# Minibinder variants against Arabidopsis At4g17990

The target is the UPF0725 protein At4g17990 from Arabidopsis thaliana.

Target sequence: MEDDEKCREFWSRVAESQGFDVEHLMDDKPKSCLLDYQNSDFDTEVFLNAKLGIHKYNMLQGTNLQLSCIEKCNSRITTVCIGYYITLVAKDPSAGGSLVTFQTKVVHEDYSKINTLTVYLARLKSQPPPDEEIGGAKTGLGSSILGTCIHPCKSVSSKSVETEENVKQPNERLKARNAVFYIRYRYYPNKGRAPKGNGHKPPRDRIAIIKRTMDIQGLLTLEFDTRYAKTLL

Starting binder: MLILLQLLYLKVVFGLPPETLREVGRNIMKRRLRRRGVDEEEVEERAEEFEEEVEEVMKEVELV

A model of the two together, with the target as the first chain:
């Protein structure tokens, strides 16, 4: 009847499988519910998100799972967020290369001028769902955060601080749960589109600042700073 | 801008090859443009321009 009620019913049915199993719902999807489903021909961004989910799991469990292939993916789209629900197959080298089915939920948020990627869920499919209530919006820390913020990114600003002091070497930062990456690259500001006037500046080194945090609930977040970083600390 | 920072992370942390980085960047750019309602012909043109930018930037990347 009402588009809003139909959309709420649709999302309720999506939530019955925690967002991962939606194929049977796609024929009845209201047009106002922005959800895409794929079971083949995955674009490269889906592989990025899959690798991030596996990365989180490996950091928490001390494993070395490797992405083998993606089984299916659906994405939920809002004006400021896109959520990816990925079912994939990973290989476990420590178990003779045996294959395991794995699930991950990764959310991209545009928070003002800061773009974040948060891995909310990373688990073997054969395991019970762990943390909806523990880290979730409905109870402890998660509920107060989600209840006061439209976007689940509030914890990023409160936790992004000061793992730098504990991890200084670049290769050690690759392993750390909390790290800040300083990446030097050369940027060419006058590449083809610049007006003639003051577009004469030579290329200069820039430093990207990328903060990786893992909170006590196991949420992995990447924060990408958009500010022009000429900061040489 | 933000897409480029994501690609820098992928290169440094996962060691992805330049071809993959260009493809990822191209696809993210297309998605961003399509969400804004840009027509498909312009989407392709601007995505190609971004892909060329990624190729040039990724030639000299260093984790500090």
């Amino acid at each position: 009847m009402e588009d809003d009620e139909k959309c709420r019913e649709f999302w309720s049915r999506v939530a019955e499988s925690q967002g991962f199993d939606v194929e049977h719902l796609m024929d009845d999807k209201p047009k106002s519910c922005l959800l895409d489903y794929q079971n083949s021909d995955f674009d490269t961004e889906v592989f990025l998100n899959a690798k991030l989910g596996i990365h989180k799991y490996n950091m928490l469990q001390g494993t070395n799972l490797q992405l083998s292939c993606i089984e299916k993916c659906n994405s939920r789209i809002t004006t400021v967020c896109i959520g990816y629900y990925i079912t994939l197959v990973a290989k476990d080298p420590s178990a003779g290369g045996s294959l395991v089915t794995f699930q991950t939920k990764v959310v991209h948020e545009d928070y003002s001028k800061i773009n974040t990627l948060t891995v909310y869920l990373a688990r073997l499919k054969s395991q019970p769902p762990p943390d909806e209530e523990i880290g979730g919006a409905k109870t402890g820390l998660g509920s107060s955060i989600l209840g006061t913020c439209i976007h689940p990114c509030k914890s990023v600003s409160s936790k992004s601080v000061e793992t730098e002091e504990n991890v200084k070497q670049p290769n050690e930062r690759l392993k750390a749960r909390n790290a800040v990456f300083y990446i030097r690259y050369r940027y060419y500001p006058n590449k083809g589109r610049a007006p003639k006037g003051n577009g004469h500046k030579p290329p200069r080194d820039r430093i990207a600042i990328i903060k990786r945090t893992m909170d006590i609930q196991g949420l992995l977040t990447l924060e990408f700073d958009t500010r022009y970083a000429k900061t040489l600390l | 801008m933000l897409i480029l920072l994501q690609l820098l992370y992928l290169k440094v942390v996962f060691g992805l090859p330049p071809e993959t980085l260009r493809e990822v960047g191209r696809n993210i750019m297309k998605r961003r443009l399509r969400r804004r309602g840009v027509d498909e012909e312009e989407v392709e043109e601007r995505a190609e321009e971004f892909e060329e930018e990624v190729e040039e930037v990724m030639k000299e990347v260093e984790l500090v």

All structures and binding outcomes here are computed predictions, not measurements.

## Glu56→Ile

Glu56→Ile, in the binder's third helix, leaves predicted binding about the same. Both side chains rest against target Tyr188, which suggests that this contact needs only a stretch of hydrocarbon. The starting design remains the incumbent.

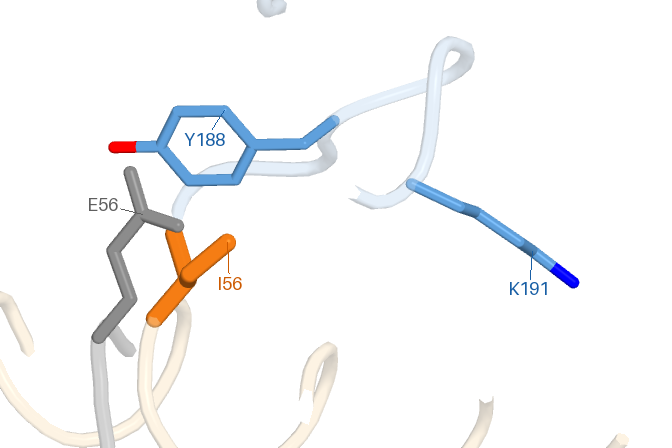
Glu56→Ile, with the old side chain in gray, the new one in orange, and target Tyr188 and Lys191 in blue. Throughout, dashed lines are the polar contacts of just the one model drawn; the text follows the consensus of the predictions, so the two can differ.

## Met1→Thr and Glu62→Trp

With Met1→Thr at its N-terminus and Glu62→Trp in its C-terminal tail, the binder is probably less likely to bind, by the model. Met1 only grazes target Thr226, and Thr1 finds no lasting partner. Trp62 keeps the backbone hydrogen bond to target Arg184 but replaces a salt bridge with packing. Losing that charge pair is a plausible cost, though neither substitution is tested alone. Both are dropped.

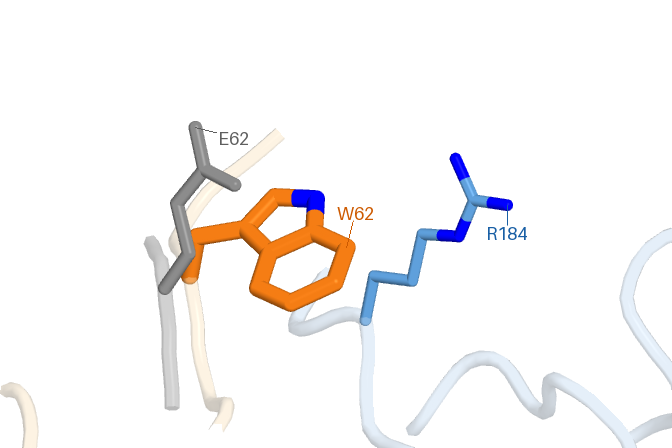
Glu62→Trp beside target Arg184.

## Phe14→Tyr

The modelled interface is about as good with Phe14→Tyr, in the binder's first helix. Phenylalanine lies against target Lys51, Leu52 and His55. Tyrosine keeps Lys51, reaches target Val156 and hydrogen-bonds to His55, while the whole binder shifts. The added hydroxyl seems to trade one arrangement for an equivalent one, and Phe14 stays.

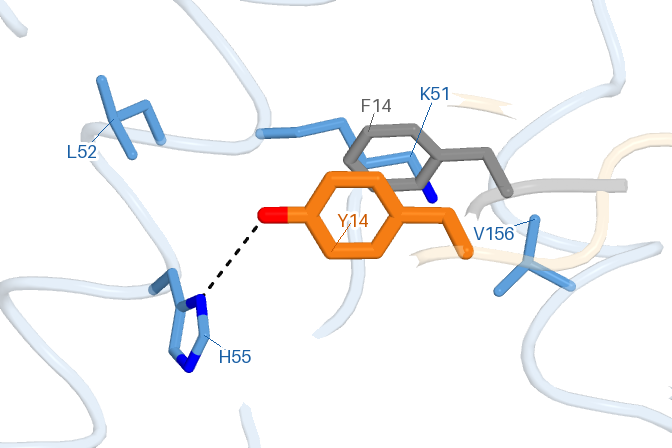
Phe14→Tyr among target Lys51, Leu52, His55 and Val156.

## Val24→Ala

The variant carrying Val24→Ala, in the second helix, is predicted to bind more tightly. Valine contacts target Thr44, whereas the smaller alanine also reaches target Leu48. Alanine suits a helix better than β-branched valine and may let the binder and target helices sit closer. This variant becomes the incumbent.

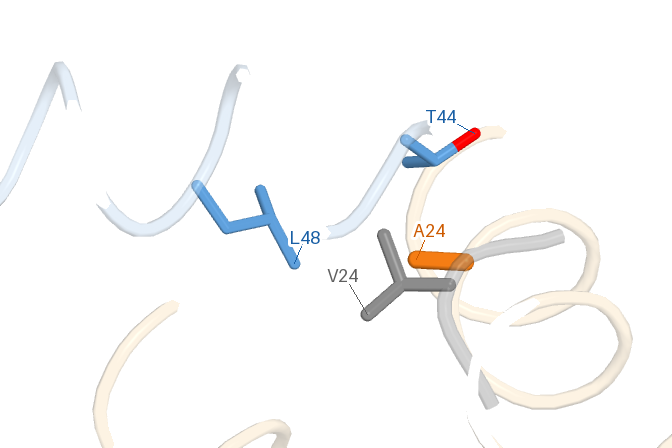
Val24→Ala facing target Thr44 and Leu48.

## Leu2→Thr and Glu60→Asp

Pairing Leu2→Thr in the first helix with Glu60→Asp in the tail makes little difference to predicted binding. Leu2 touches target Asp110, Asn115 and Phe224, while Thr2 touches target Asn115 and Thr226. The shorter acid at position 60 moves its salt bridge from target Arg186 to Arg184. These look like even exchanges, although opposing effects could cancel. The incumbent is unchanged.

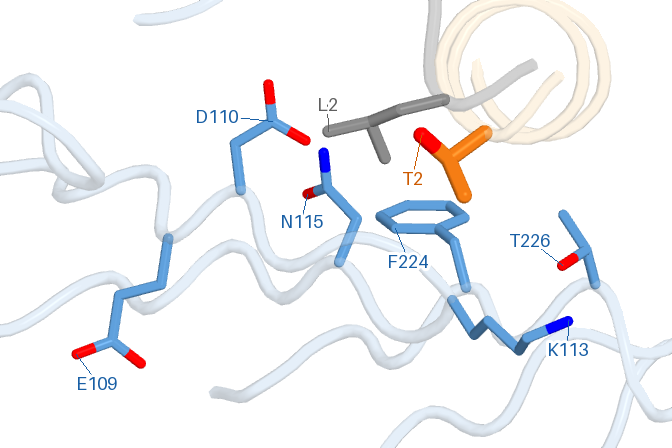
Leu2→Thr near target Asp110, Asn115, Phe224 and Thr226.

## Glu56→Trp and Val61→Glu

When Glu56→Trp in the third helix joins Val61→Glu in the tail, predicted binding is far weaker. Trp56 stays on target Tyr188 but loses target Lys191. Val61 only brushes target Ile183 and Arg184, whereas Glu61 presses against Ile183. A carboxylate may be poorly solvated beside that hydrophobic side chain, but the bulky tryptophan could share the blame. Neither is kept.

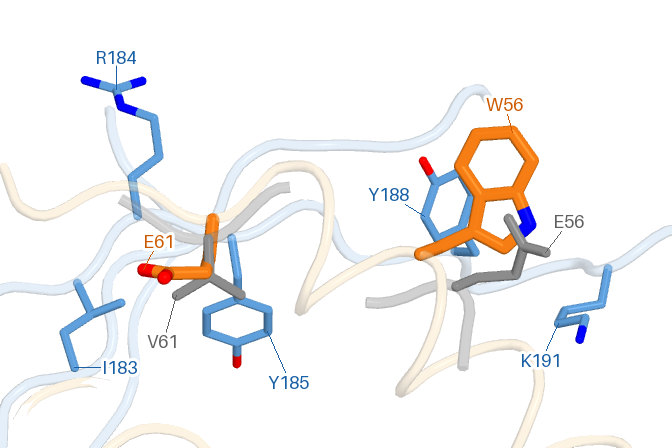
Val61→Glu and Glu56→Trp with target Ile183, Arg184, Tyr185, Tyr188 and Lys191.

## Val61→Trp

With Val61→Trp alone in the tail, the modelled interface deteriorates. Valine's light touch gives way to an indole against target Lys159, Ile183 and Tyr185, while binder Leu5 loses target Tyr185 and Thr226. Since glutamate here also gains contact in an unfavorable variant, this position may suit a small, neutral residue that does not crowd the surface used by the first helix. Val61 stays.

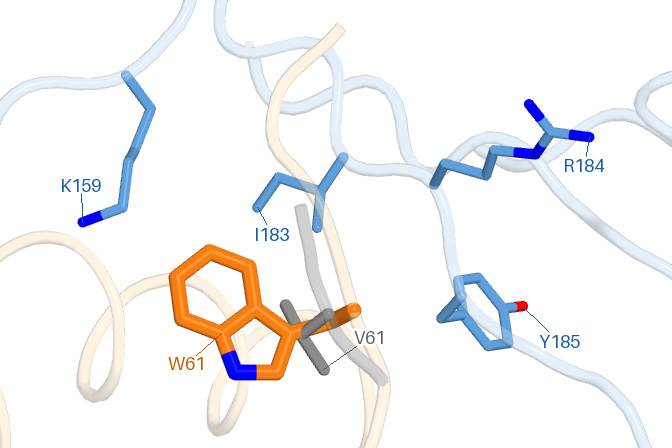
Val61→Trp against target Lys159, Ile183, Arg184 and Tyr185.

## Tyr9→Trp

Tyr9→Trp, in the first helix, is computed to be roughly neutral. Either ring nestles among target Leu52, Phe181, Ile210 and Leu222. Tryptophan adds target Phe224 but gives up tyrosine's hydrogen bonds to target His55 and Arg212, so extra hydrophobic contact may offset the polar loss. The incumbent keeps Tyr9.

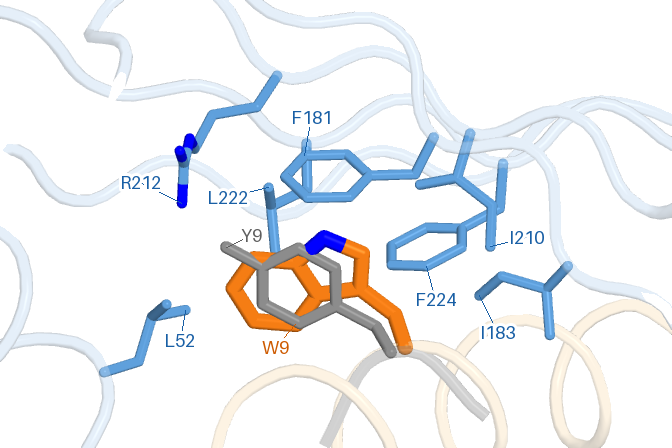
Tyr9→Trp surrounded by target Leu52, Phe181, Ile210, Arg212, Leu222 and Phe224.

## Glu56→Arg

Reversing a third-helix charge with Glu56→Arg has no clear effect on predicted binding. Arginine preserves the contact with target Tyr188 but puts a positive charge near target Lys191, which glutamate touches. As with isoleucine, the result implies that charge matters little here. The substitution is not carried forward.

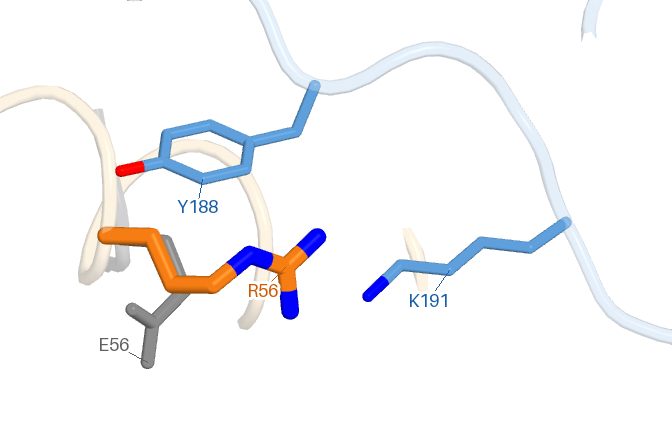
Glu56→Arg next to target Tyr188 and Lys191.

## Ile28→Arg

By the model, a binder with Ile28→Arg in its second helix is about as likely to bind as the incumbent. Both residues lean on target Glu45, and arginine adds a salt bridge to it. That may be worth little because binder Arg31 is already placed to pair with this acid. Ile28 is retained.

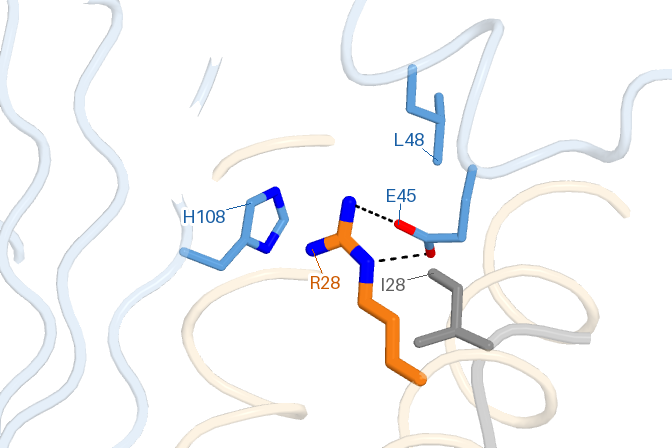
Ile28→Arg with target Glu45, Leu48 and His108.

## Leu5→Ile and Ile28→Met

Predicted binding holds level with Leu5→Ile in the first helix and Ile28→Met in the second. Ile5 keeps target Tyr185, Phe224 and Thr226, and exchanges target Asp225 for Ala208 and Ile210. Met28 meets target Glu45 as isoleucine does. Both swaps conserve hydrophobic character, which may explain the tolerance, and neither is adopted.

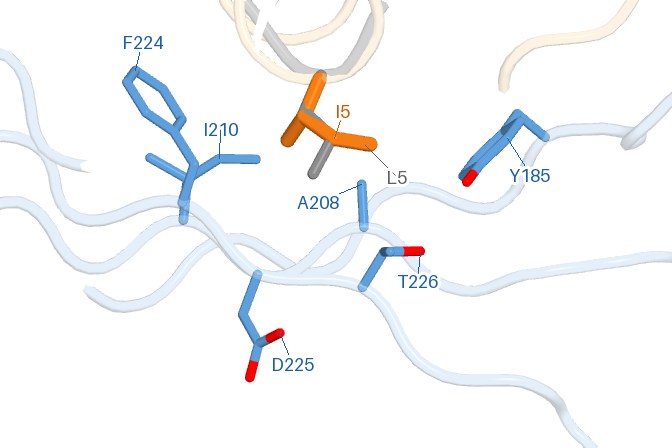
Leu5→Ile amid target Tyr185, Ala208, Ile210, Phe224, Asp225 and Thr226.

## Leu2→Thr and Leu10→Phe

Together, the first-helix substitutions Leu2→Thr and Leu10→Phe are computed to be favorable. Thr2 leaves target Asp110 and Phe224 for Lys113, Ile114 and Thr226, and hydrogen-bonds to target Asn115. Phe10 keeps leucine's contacts with target Leu48 and Leu52 and extends to Leu117, plausibly filling that hydrophobic patch more fully. The earlier neutral variant containing Thr2 hints that the ring matters more, but neither substitution is isolated. Both enter the new incumbent.

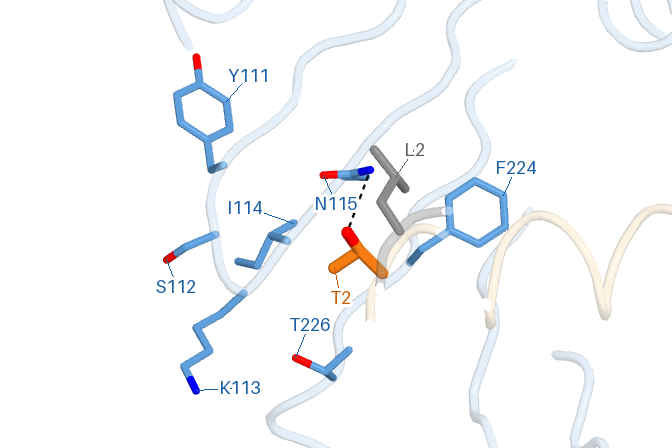
Leu2→Thr alongside target Lys113, Ile114, Asn115, Phe224 and Thr226.

## Lys30→Glu and Arg31→Lys

Lys30→Glu and Arg31→Lys, neighbors in the second helix, leave the modelled interface about as good as before. Position 30 makes no consistent target contact with either charge. Arg31 forms a salt bridge with target Glu45, touches target Ile82 and hydrogen-bonds to target Tyr84, while Lys31 pairs with target Asp43 and Glu45. A positive charge may be enough beside these acids. The incumbent stands.

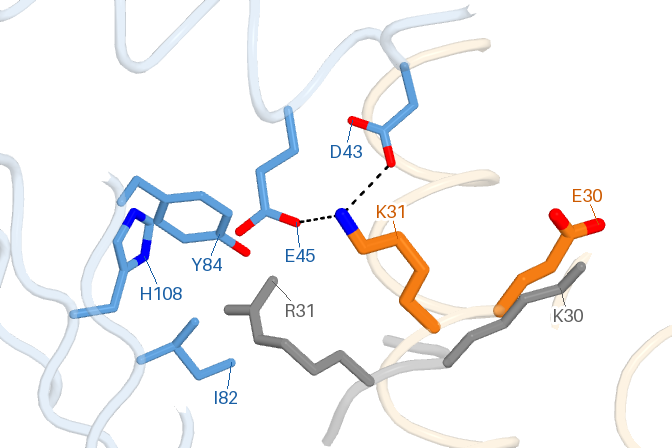
Arg31→Lys and Lys30→Glu with target Asp43, Glu45, Ile82 and Tyr84.

## Thr20→Ile and Glu60→Asn

With Thr20→Ile in the second helix and Glu60→Asn in the tail, predicted binding is slightly stronger. Thr20 skims target Thr44 and Leu48, whereas Ile20 settles against target Phe47. Asn60 forfeits the salt bridge to target Arg186 and makes only glancing contacts. The hydrophobic gain may outweigh that loss, though the effects cannot be separated. This variant takes over as the incumbent.

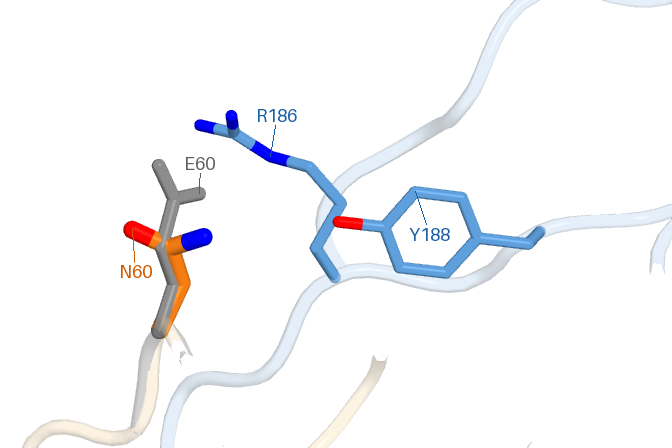
Glu60→Asn near target Arg186 and Tyr188.

## Leu5→Met

Leu5→Met, in the first helix, brings no appreciable change in predicted binding. Methionine keeps leucine's contacts with target Ala208, Phe224 and Thr226 and adds target Ile210 and Asp225. The contacts do not explain why this longer reach yields nothing. Leu5 stays.

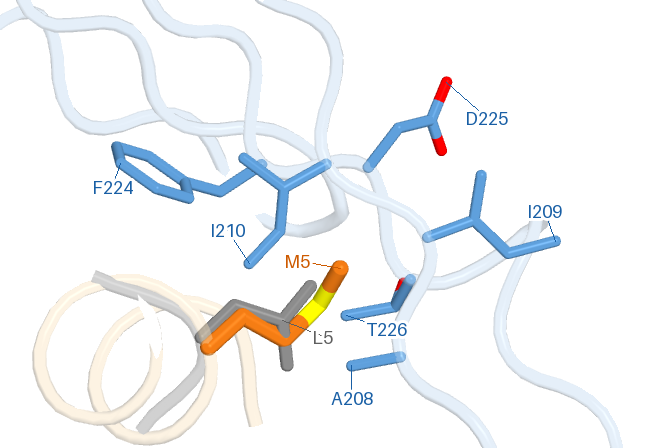
Leu5→Met among target Ala208, Ile210, Phe224, Asp225 and Thr226.

## The final design

The best design overall carries Leu2→Thr, Leu10→Phe, Thr20→Ile, Val24→Ala and Glu60→Asn. Its predicted binding is far stronger than that of the starting binder, and its interface is modelled with confidence.

Final binder: MTILLQLLYFKVVFGLPPEILREAGRNIMKRRLRRRGVDEEEVEERAEEFEEEVEEVMKNVELV

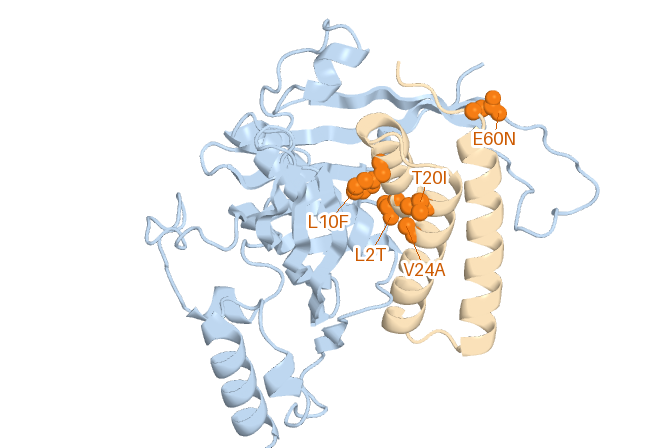
The final complex, with the target in pale blue, the binder in pale orange and the side chains that differ from the start as orange spheres.

## What this target wants from a binder

The predictions favor a largely hydrophobic first helix. Binder Leu4, Leu8, Val12 and Val13 cover target Phe181, Ile183 and Tyr185, although these positions are not varied. Position 5 accepts leucine, isoleucine or methionine, and positions 9 and 14 tolerate the aromatic swaps tried. Phe10, reaching target Leu117, is favored together with Thr2, which hydrogen-bonds to target Asn115.

On the second helix, the clearest preference is for a small alanine at position 24, opposite target Thr44 and Leu48. Ile20 against target Phe47 is slightly favored in company with Asn60. Arginine or lysine at position 31 complements target Asp43 and Glu45.

In the tail, the predictions favor keeping Glu62 paired with target Arg184, along with the backbone hydrogen bonds from binder Glu62 and Val64 to target Arg184 and Tyr182. They argue against tryptophan at position 61, strongly against Glu61 combined with Trp56, and tentatively against Trp62 combined with Thr1. Added contacts or an extra salt bridge do not by themselves ensure stronger predicted binding.